# A minibinder for a peptidase S26 domain, substitution by substitution

The surface covered by this minibinder comprised an exposed β-strand and neighboring loops of a peptidase S26 domain-containing protein. All structures and outcomes here were computed, and none came from an experiment.

Target sequence: MALALTLIAGSLIALSVHQKVPAVVYNPSASAPLGYYRTLPATPLKWGDWVLVEAPDFARRLADSRGYLPANVPMIKAVAALAGDRICADGNRITINGTVAAVRLRIDHRGRPLPWWTGCRTLTNGEIFVLNRAAPSSFDGRYFGPMSRQSVLARLVHL

Starting binder: MLSGKSVEEMAEIVAKNPKRQAKALYGEKYDNPEDATILLTEEQFEVFRKVAERVKKELEEKQ

Backbone model:
């Protein structure tokens, strides 16, 4: 019973445990610091926190069809704006509270058009805006806009 | 993950290919190095750590 270590690698424990937020996330890609992250509760959040997010449905399907990431795999992004912040997209520029936060591209690395939103929004309670500002090719809020706070699966701390 | 690979197989891929893992982990379709992630339980993380140490030692012994 307490010594059933040999069968713990079995699928039954994985199924029962994996209904929750994972314990660790590994990032093998350059859009965020490489390596392992410990997951923590998704609240409270502050500017600059790393988060594990489920992108909006249209963005996940697009990413899958284009080979960026499977639709069921969440992304590691940084909190760039929260409730009360004003985000704007005008041309190639994304601003947060009047300051340029990111530049976006019209086409992806294979010449295909990227999603494009325009205008300004002041985020409400329950909204979040994510950008990996150091990664020019990041598929993030610069293309799919703000998202529900409920799409944040976990806050992440780099190990 | 979706590829049907075991936890140990994924751990070896990660340990041996620290940069270009999306294709190896998710399949030929996925070759974008910018956004890949792997989700781990505590038990799977432990496997990843053990495999990484083994692979590192093997690579050092080949030199």
């Amino acid at each position: 019973m307490a010594l059933a270590l040999t069968l713990i690698a079995g699928s039954l424990i994985a199924l029962s445990v994996h209904q929750k937020v994972p314990a660790v996330v590994y990032n093998p890609s350059a859009s965020a610091p490489l390596g392992y992250y410990r997951t923590l509760p998704a609240t409270p959040l502050k500017w600059g926190d790393w988060v594990l997010v489920e992108a909006p449905d249209f963005a996940r399907r697009l990413a899958d069809s284009r080979g960026y990431l499977p639709a069921n795999v969440p992304m590691i992004k940084a909190v760039a704006a929260l409730a009360g912040d004003r985000i704007c997209a005008d041309g190639n520029r994304i601003t947060i509270n009047g300051t340029v936060a990111a530049v976006r591209l019209r086409i992806d690395h294979r010449g295909r058009p990227l999603p494009w939103w325009t205008g300004c929004r002041t985020l409400t309670n329950g909204e979040i805006f994510v950008l990996n500002r150091a990664a020019p090719s990041s598929f993030d809020g610069r293309y799919f806009g703000p998202m529900s706070r409920q799409s944040v699966l976990a806050r992440l701390v780099h190990l | 993950m979706l590829s049907g690979k075991s936890v140990e197989e994924m751990a070896e891929i990660v340990a041996k290919n620290p940069k270009r893992q999306a294709k190896a982990l998710y399949g030929e379709k996925y070759d974008n190095p910018e956004d890949a992630t792997i989700l781990l339980t505590e038990e799977q993380f432990e496997v990843f750590r053990k495999v990484a140490e083994r692979v590192k030692k093997e690579l050092e012994e080949k030199q």

Binder residues 38 to 40 paired with the target strand around Val24 and Tyr26. The loop preceding them reached toward target Asp64 and Lys77, and helices lay alongside. Each trial was compared with the parent sequence, the best design up to that point.

## Trial 1: p.Ile38Ala

With p.Ile38Ala, predicted binding was reduced. Binder Ile38 had packed against target Tyr26 and hydrogen-bonded to it, backbone to backbone. The variant could not be placed reliably, perhaps because this parent sequence needed the larger side chain's packing.

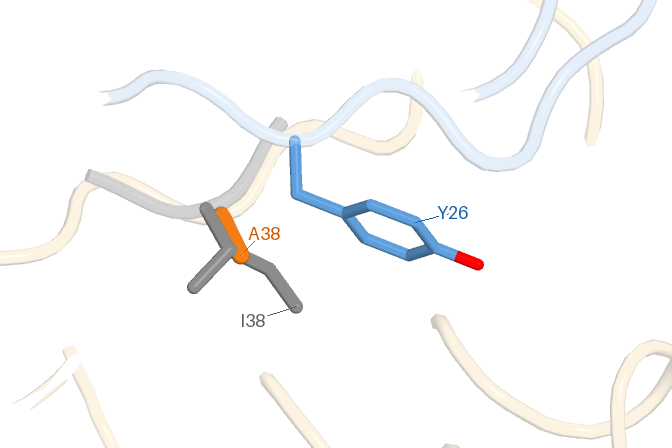
p.Ile38Ala beside target Tyr26, with the old side chain gray, the new one orange and the target blue. In every panel, a dashed line is a polar contact in that particular model; the description keeps to bonds found in a majority of the models.

## Trial 2: p.Asp31Asn and p.Asn32His

These substitutions left predicted binding essentially unchanged. Both binder loop residues had only grazed target Gly67. Asn31 kept no consistent contact, while His32 brushed target Gly67, His109 and Arg110, suggesting peripheral positions.

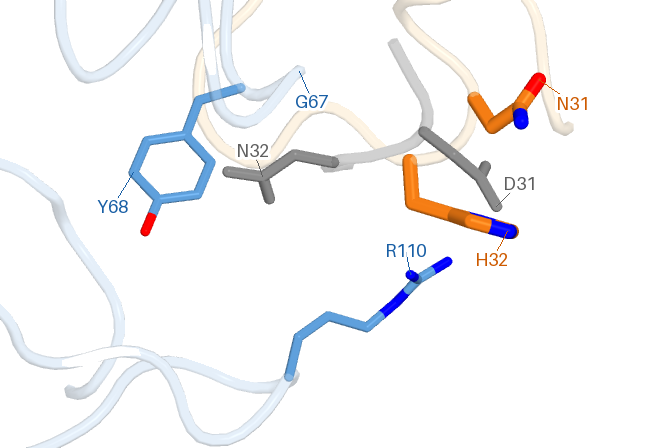
p.Asp31Asn and p.Asn32His with target Gly67, Tyr68 and Arg110.

## Trial 3: p.Leu2Met and p.Leu39Phe

This pair was predicted to destabilize the complex. Binder Leu2 had touched target Asn72, and Leu39 had nestled among target Pro22, Val25, Leu52 and Pro74. No dependable pose emerged. A rigid ring may have crowded that hydrophobic site, although either substitution could have been responsible.

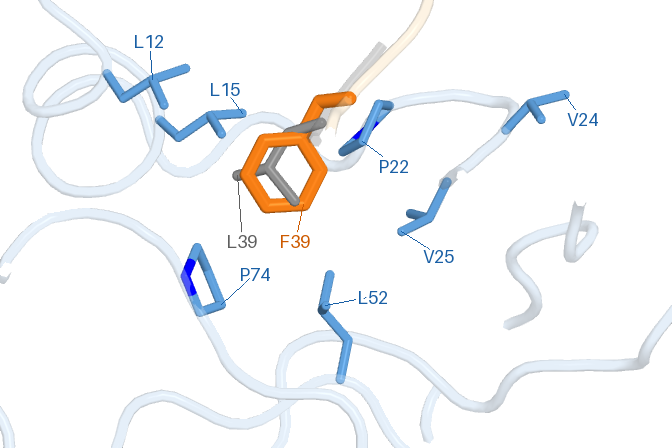
p.Leu39Phe among target residues including Pro22, Val25, Leu52 and Pro74.

## Trial 4: p.Glu34Asp and p.Leu40Val

Predicted affinity was lower with these substitutions, and the binder's placement became uncertain. Binder Glu34 had touched target Ser137 and hydrogen-bonded through its backbone to Ser29 and Ser31. Binder Leu40, paired with the target strand, had packed against Val24 and Tyr36. Both replacements were shorter, so either might have fallen short of its partners.

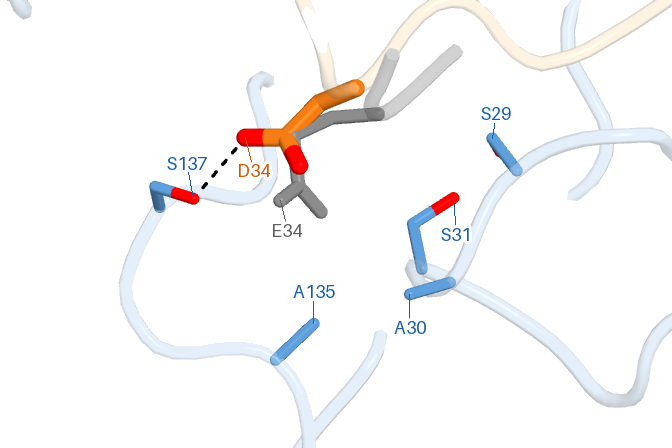
p.Glu34Asp near target Ser29, Ser31 and Ser137.

## Trial 5: p.Tyr30Arg and p.Glu34Gln

Together these brought no clear predicted gain or loss. Binder Arg30 exchanged tyrosine's hydrogen bond to target Asp64 for one to the Gly67 backbone, still lying against Leu69 and Pro70. Gln34 retained its backbone bonds. Binder Lys29 lost its salt bridge to target Asp64, while binder Ala22 gained a backbone bond to target Pro28, so the changes may have balanced.

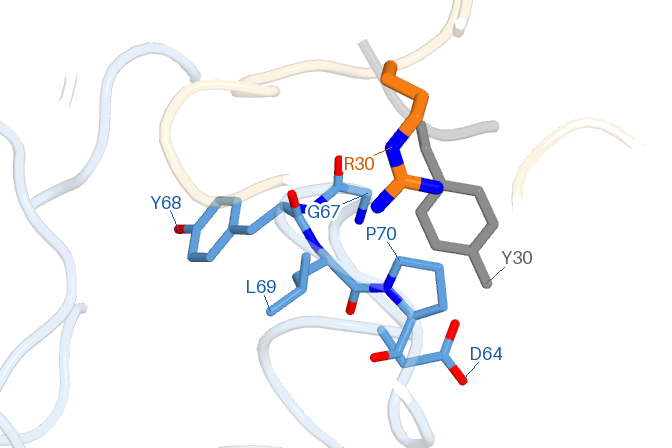
p.Tyr30Arg beside target Asp64, Gly67, Leu69 and Pro70.

## Trial 6: p.Phe45Leu

A predicted loss followed p.Phe45Leu. From the binder's last helix, Phe45 had covered target Val24 and Tyr36. The variant had no trustworthy pose; leucine, though hydrophobic, probably lacked the ring's reach and broad face.

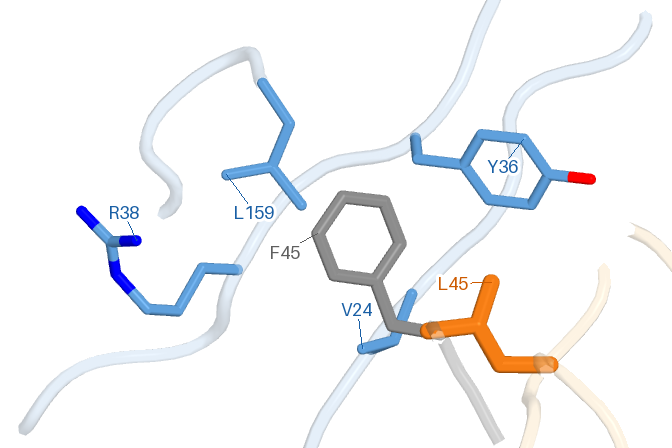
p.Phe45Leu with target Val24, Tyr36, Arg38 and Leu159.

## Trial 7: p.Glu42Gln and p.Gln44Lys

Predicted binding was reduced by this pair, and the pose was unresolved. In the same helix, binder Glu42 had formed a salt bridge with target Arg38, while Gln44 had no regular partner. Neutralizing the glutamate was a plausible cause, but the added lysine might also have contributed.

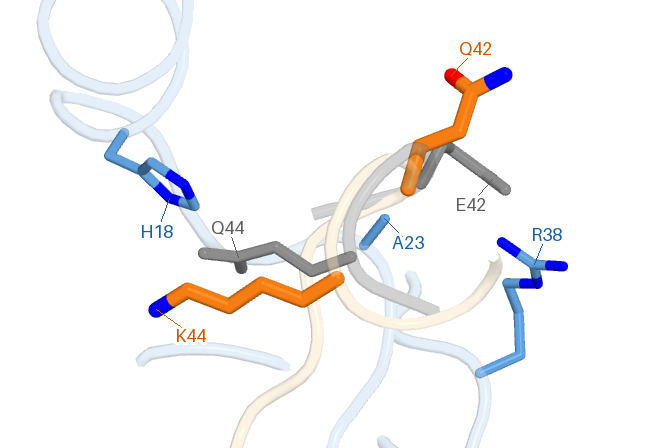
p.Glu42Gln and p.Gln44Lys, overlaid on the parent pose, near target His18, Ala23 and Arg38.

## Trial 8: p.Lys19Ile and p.Leu40Tyr

These substitutions were predicted to destabilize the complex. Binder Lys19, in the second helix, had made no lasting contact, whereas Leu40 had rested on target Val24 and Tyr36. No convincing arrangement was found. Like valine earlier, tyrosine may have fitted less well than leucine, though neither was tried alone.

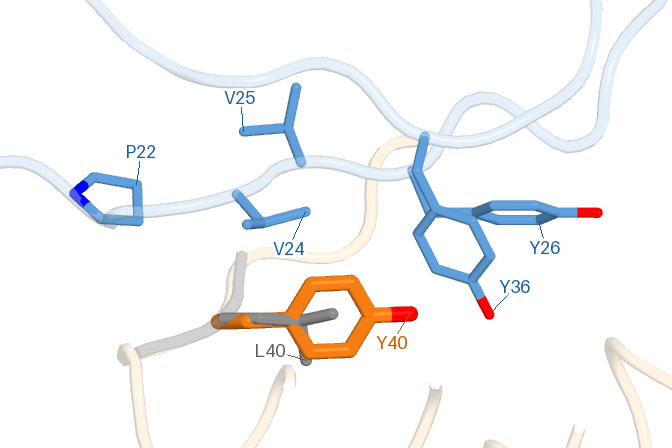
p.Leu40Tyr near target Pro22, Val24 and Tyr36.

## Trial 9: p.Gln21Leu and p.Pro33Ser

Predicted affinity was higher with this pair. In the binder's second helix, Leu21 kept glutamine's contact with target Pro28 and added target Tyr26, a suitable partner for a nonpolar side chain. In the loop, Pro33 had merely skimmed target Ser29, whereas Ser33 hydrogen-bonded to the backbone of target Tyr68. Either could have helped, and both entered the parent sequence.

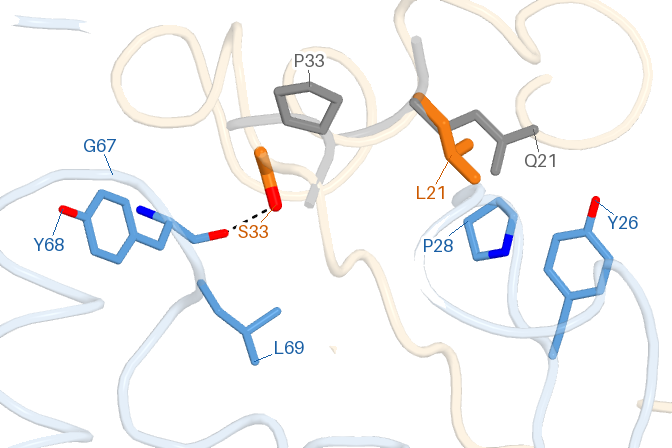
p.Gln21Leu and p.Pro33Ser, with the old binder overlaid on the new pose, near target Tyr26, Pro28 and Tyr68.

## Trial 10: p.Tyr26Ile

Predicted binding was about the same with p.Tyr26Ile. The binder's own Tyr26 had leaned on target Pro70 and Val73, contacts that isoleucine did not sustain. Binder Leu2 now reached target Pro70, possibly compensating. The parent sequence kept tyrosine.

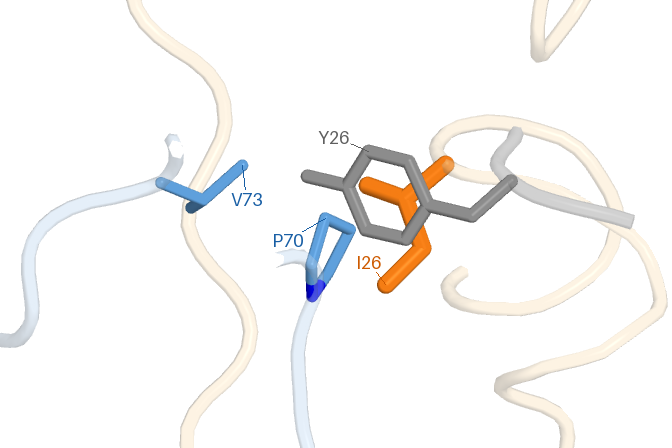
The binder's p.Tyr26Ile beside target Pro70 and Val73.

## Trial 11: p.Ser33Asp and p.Phe48Lys

This combination produced a large predicted loss and no credible pose. Binder Ser33 had bonded to the target Tyr68 backbone, and Phe48 had lightly touched target Tyr36. Aspartate cannot donate a hydrogen bond as serine's hydroxyl can, and lysine put charge near a hydrophobic patch. Their separate effects remained unknown.

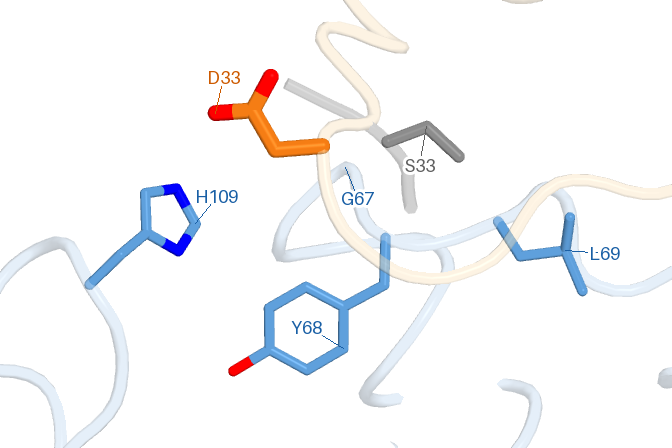
p.Ser33Asp, overlaid on the parent pose, near target Gly67, Tyr68, Leu69 and His109.

## Trial 12: p.Thr37Ile

With p.Thr37Ile, predicted binding was greatly improved. Just before the binder strand, Thr37 had touched target Ile76 and hydrogen-bonded to the Pro74 backbone. Isoleucine gave up that bond but packed against target Val25, Asn27, Val73, Pro74 and Ile76. Filling this largely nonpolar pocket apparently outweighed the polar contact, and Ile37 joined the parent sequence.

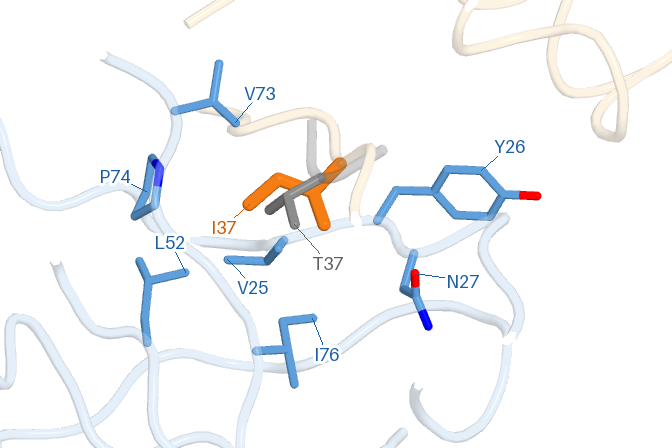
p.Thr37Ile among target Val25, Asn27, Val73, Pro74 and Ile76.

## Trial 13: p.Val14Phe

Predicted affinity was much lower with p.Val14Phe. Both side chains, in the binder's first helix, touched target Tyr26. However, binder Phe45 lost contact with target Leu159, and binder Phe48 with target Tyr36. The added bulk may have displaced the last helix.

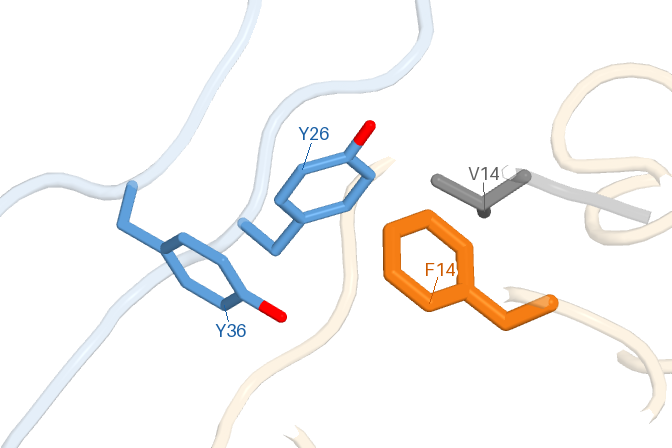
p.Val14Phe near target Tyr26 and Tyr36.

## Trial 14: p.Ile38Ala

On the current parent sequence, p.Ile38Ala was predicted to stabilize the complex, and it was retained. Binder Ala38 kept the backbone pairing with target Tyr26 but lost the side-chain packing, while binder Pro18 moved against that tyrosine. The reversal from the first trial suggested that context mattered: with Leu21, Ser33 and Ile37 supporting the interface, a smaller residue may have let the second helix settle closer.

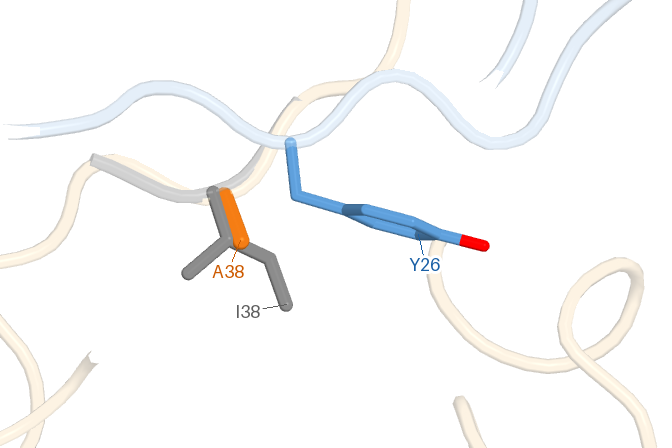
p.Ile38Ala beside target Tyr26.

## Trial 15: p.Ala52Met

Little changed in predicted binding with p.Ala52Met. From the binder's last helix, methionine reached target Tyr26, which alanine had not. Binder Phe48 also gained that contact, but Pro18 and Leu21 lost it, suggesting an exchange of partners without net benefit. Alanine stayed.

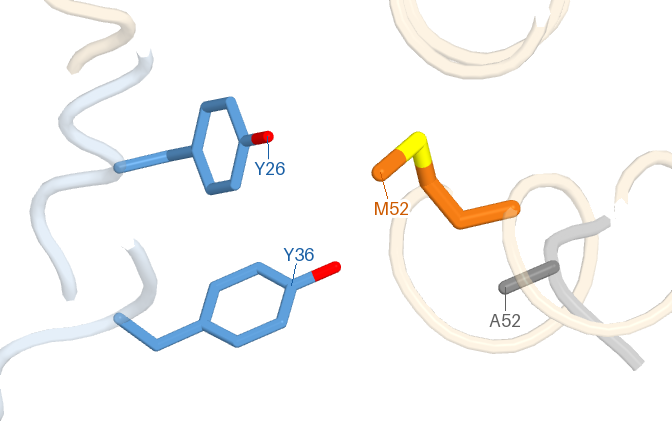
p.Ala52Met near target Tyr26 and Tyr36.

## Trial 16: p.Lys56Arg

Predicted affinity was effectively unchanged by p.Lys56Arg. Neither side chain, late in the binder's last helix, engaged the target consistently, and the charge was conserved. The substitution was not kept.

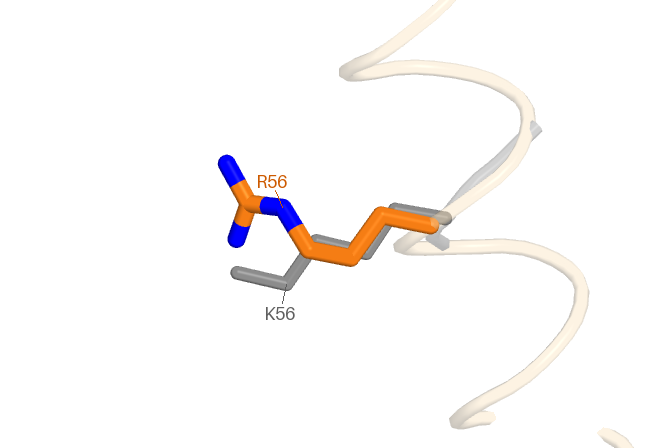
p.Lys56Arg, with no target residue close enough to show.

## The final design and the target's preferences

The best design came from trial 14 and carried p.Gln21Leu, p.Pro33Ser, p.Thr37Ile and p.Ile38Ala. Its predicted binding was greatly improved over the start, with a confidently modelled interface.

Final binder: MLSGKSVEEMAEIVAKNPKRLAKALYGEKYDNSEDAIALLTEEQFEVFRKVAERVKKELEEKQ

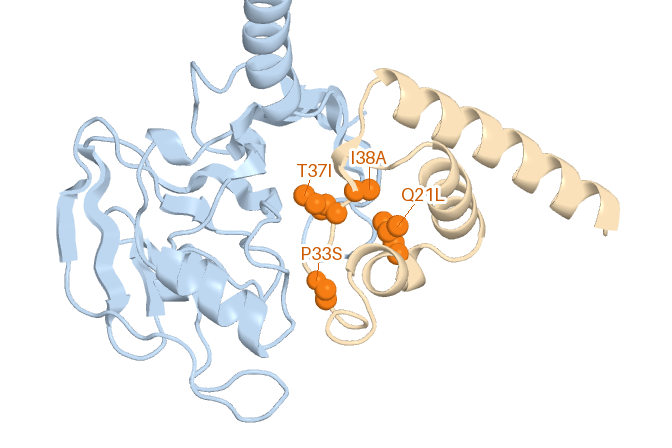
The final complex, with the target pale blue, the binder pale orange and the substituted side chains as orange spheres.

The predictions favored a binder strand paired with the target's backbone and flanked by well-fitted hydrophobic side chains. The clearest preferences were isoleucine at binder position 37, in the pocket around target Val25 and Ile76, and phenylalanine at 45, over target Val24 and Tyr36. Binder Leu39, Leu40 and Phe48 appeared worth keeping, as did Glu42 opposite target Arg38, although that evidence came from paired substitutions. Nonpolar Leu21 and hydrogen-bonding Ser33 were likewise favored as a pair.

Around target Tyr26, the predictions favored modest side chains: valine at binder position 14, and alanine at 38 only after the other retained substitutions were present. They argued against an aromatic ring at 14, against shrinking Phe45, and against introducing charges at 33 and 48 together.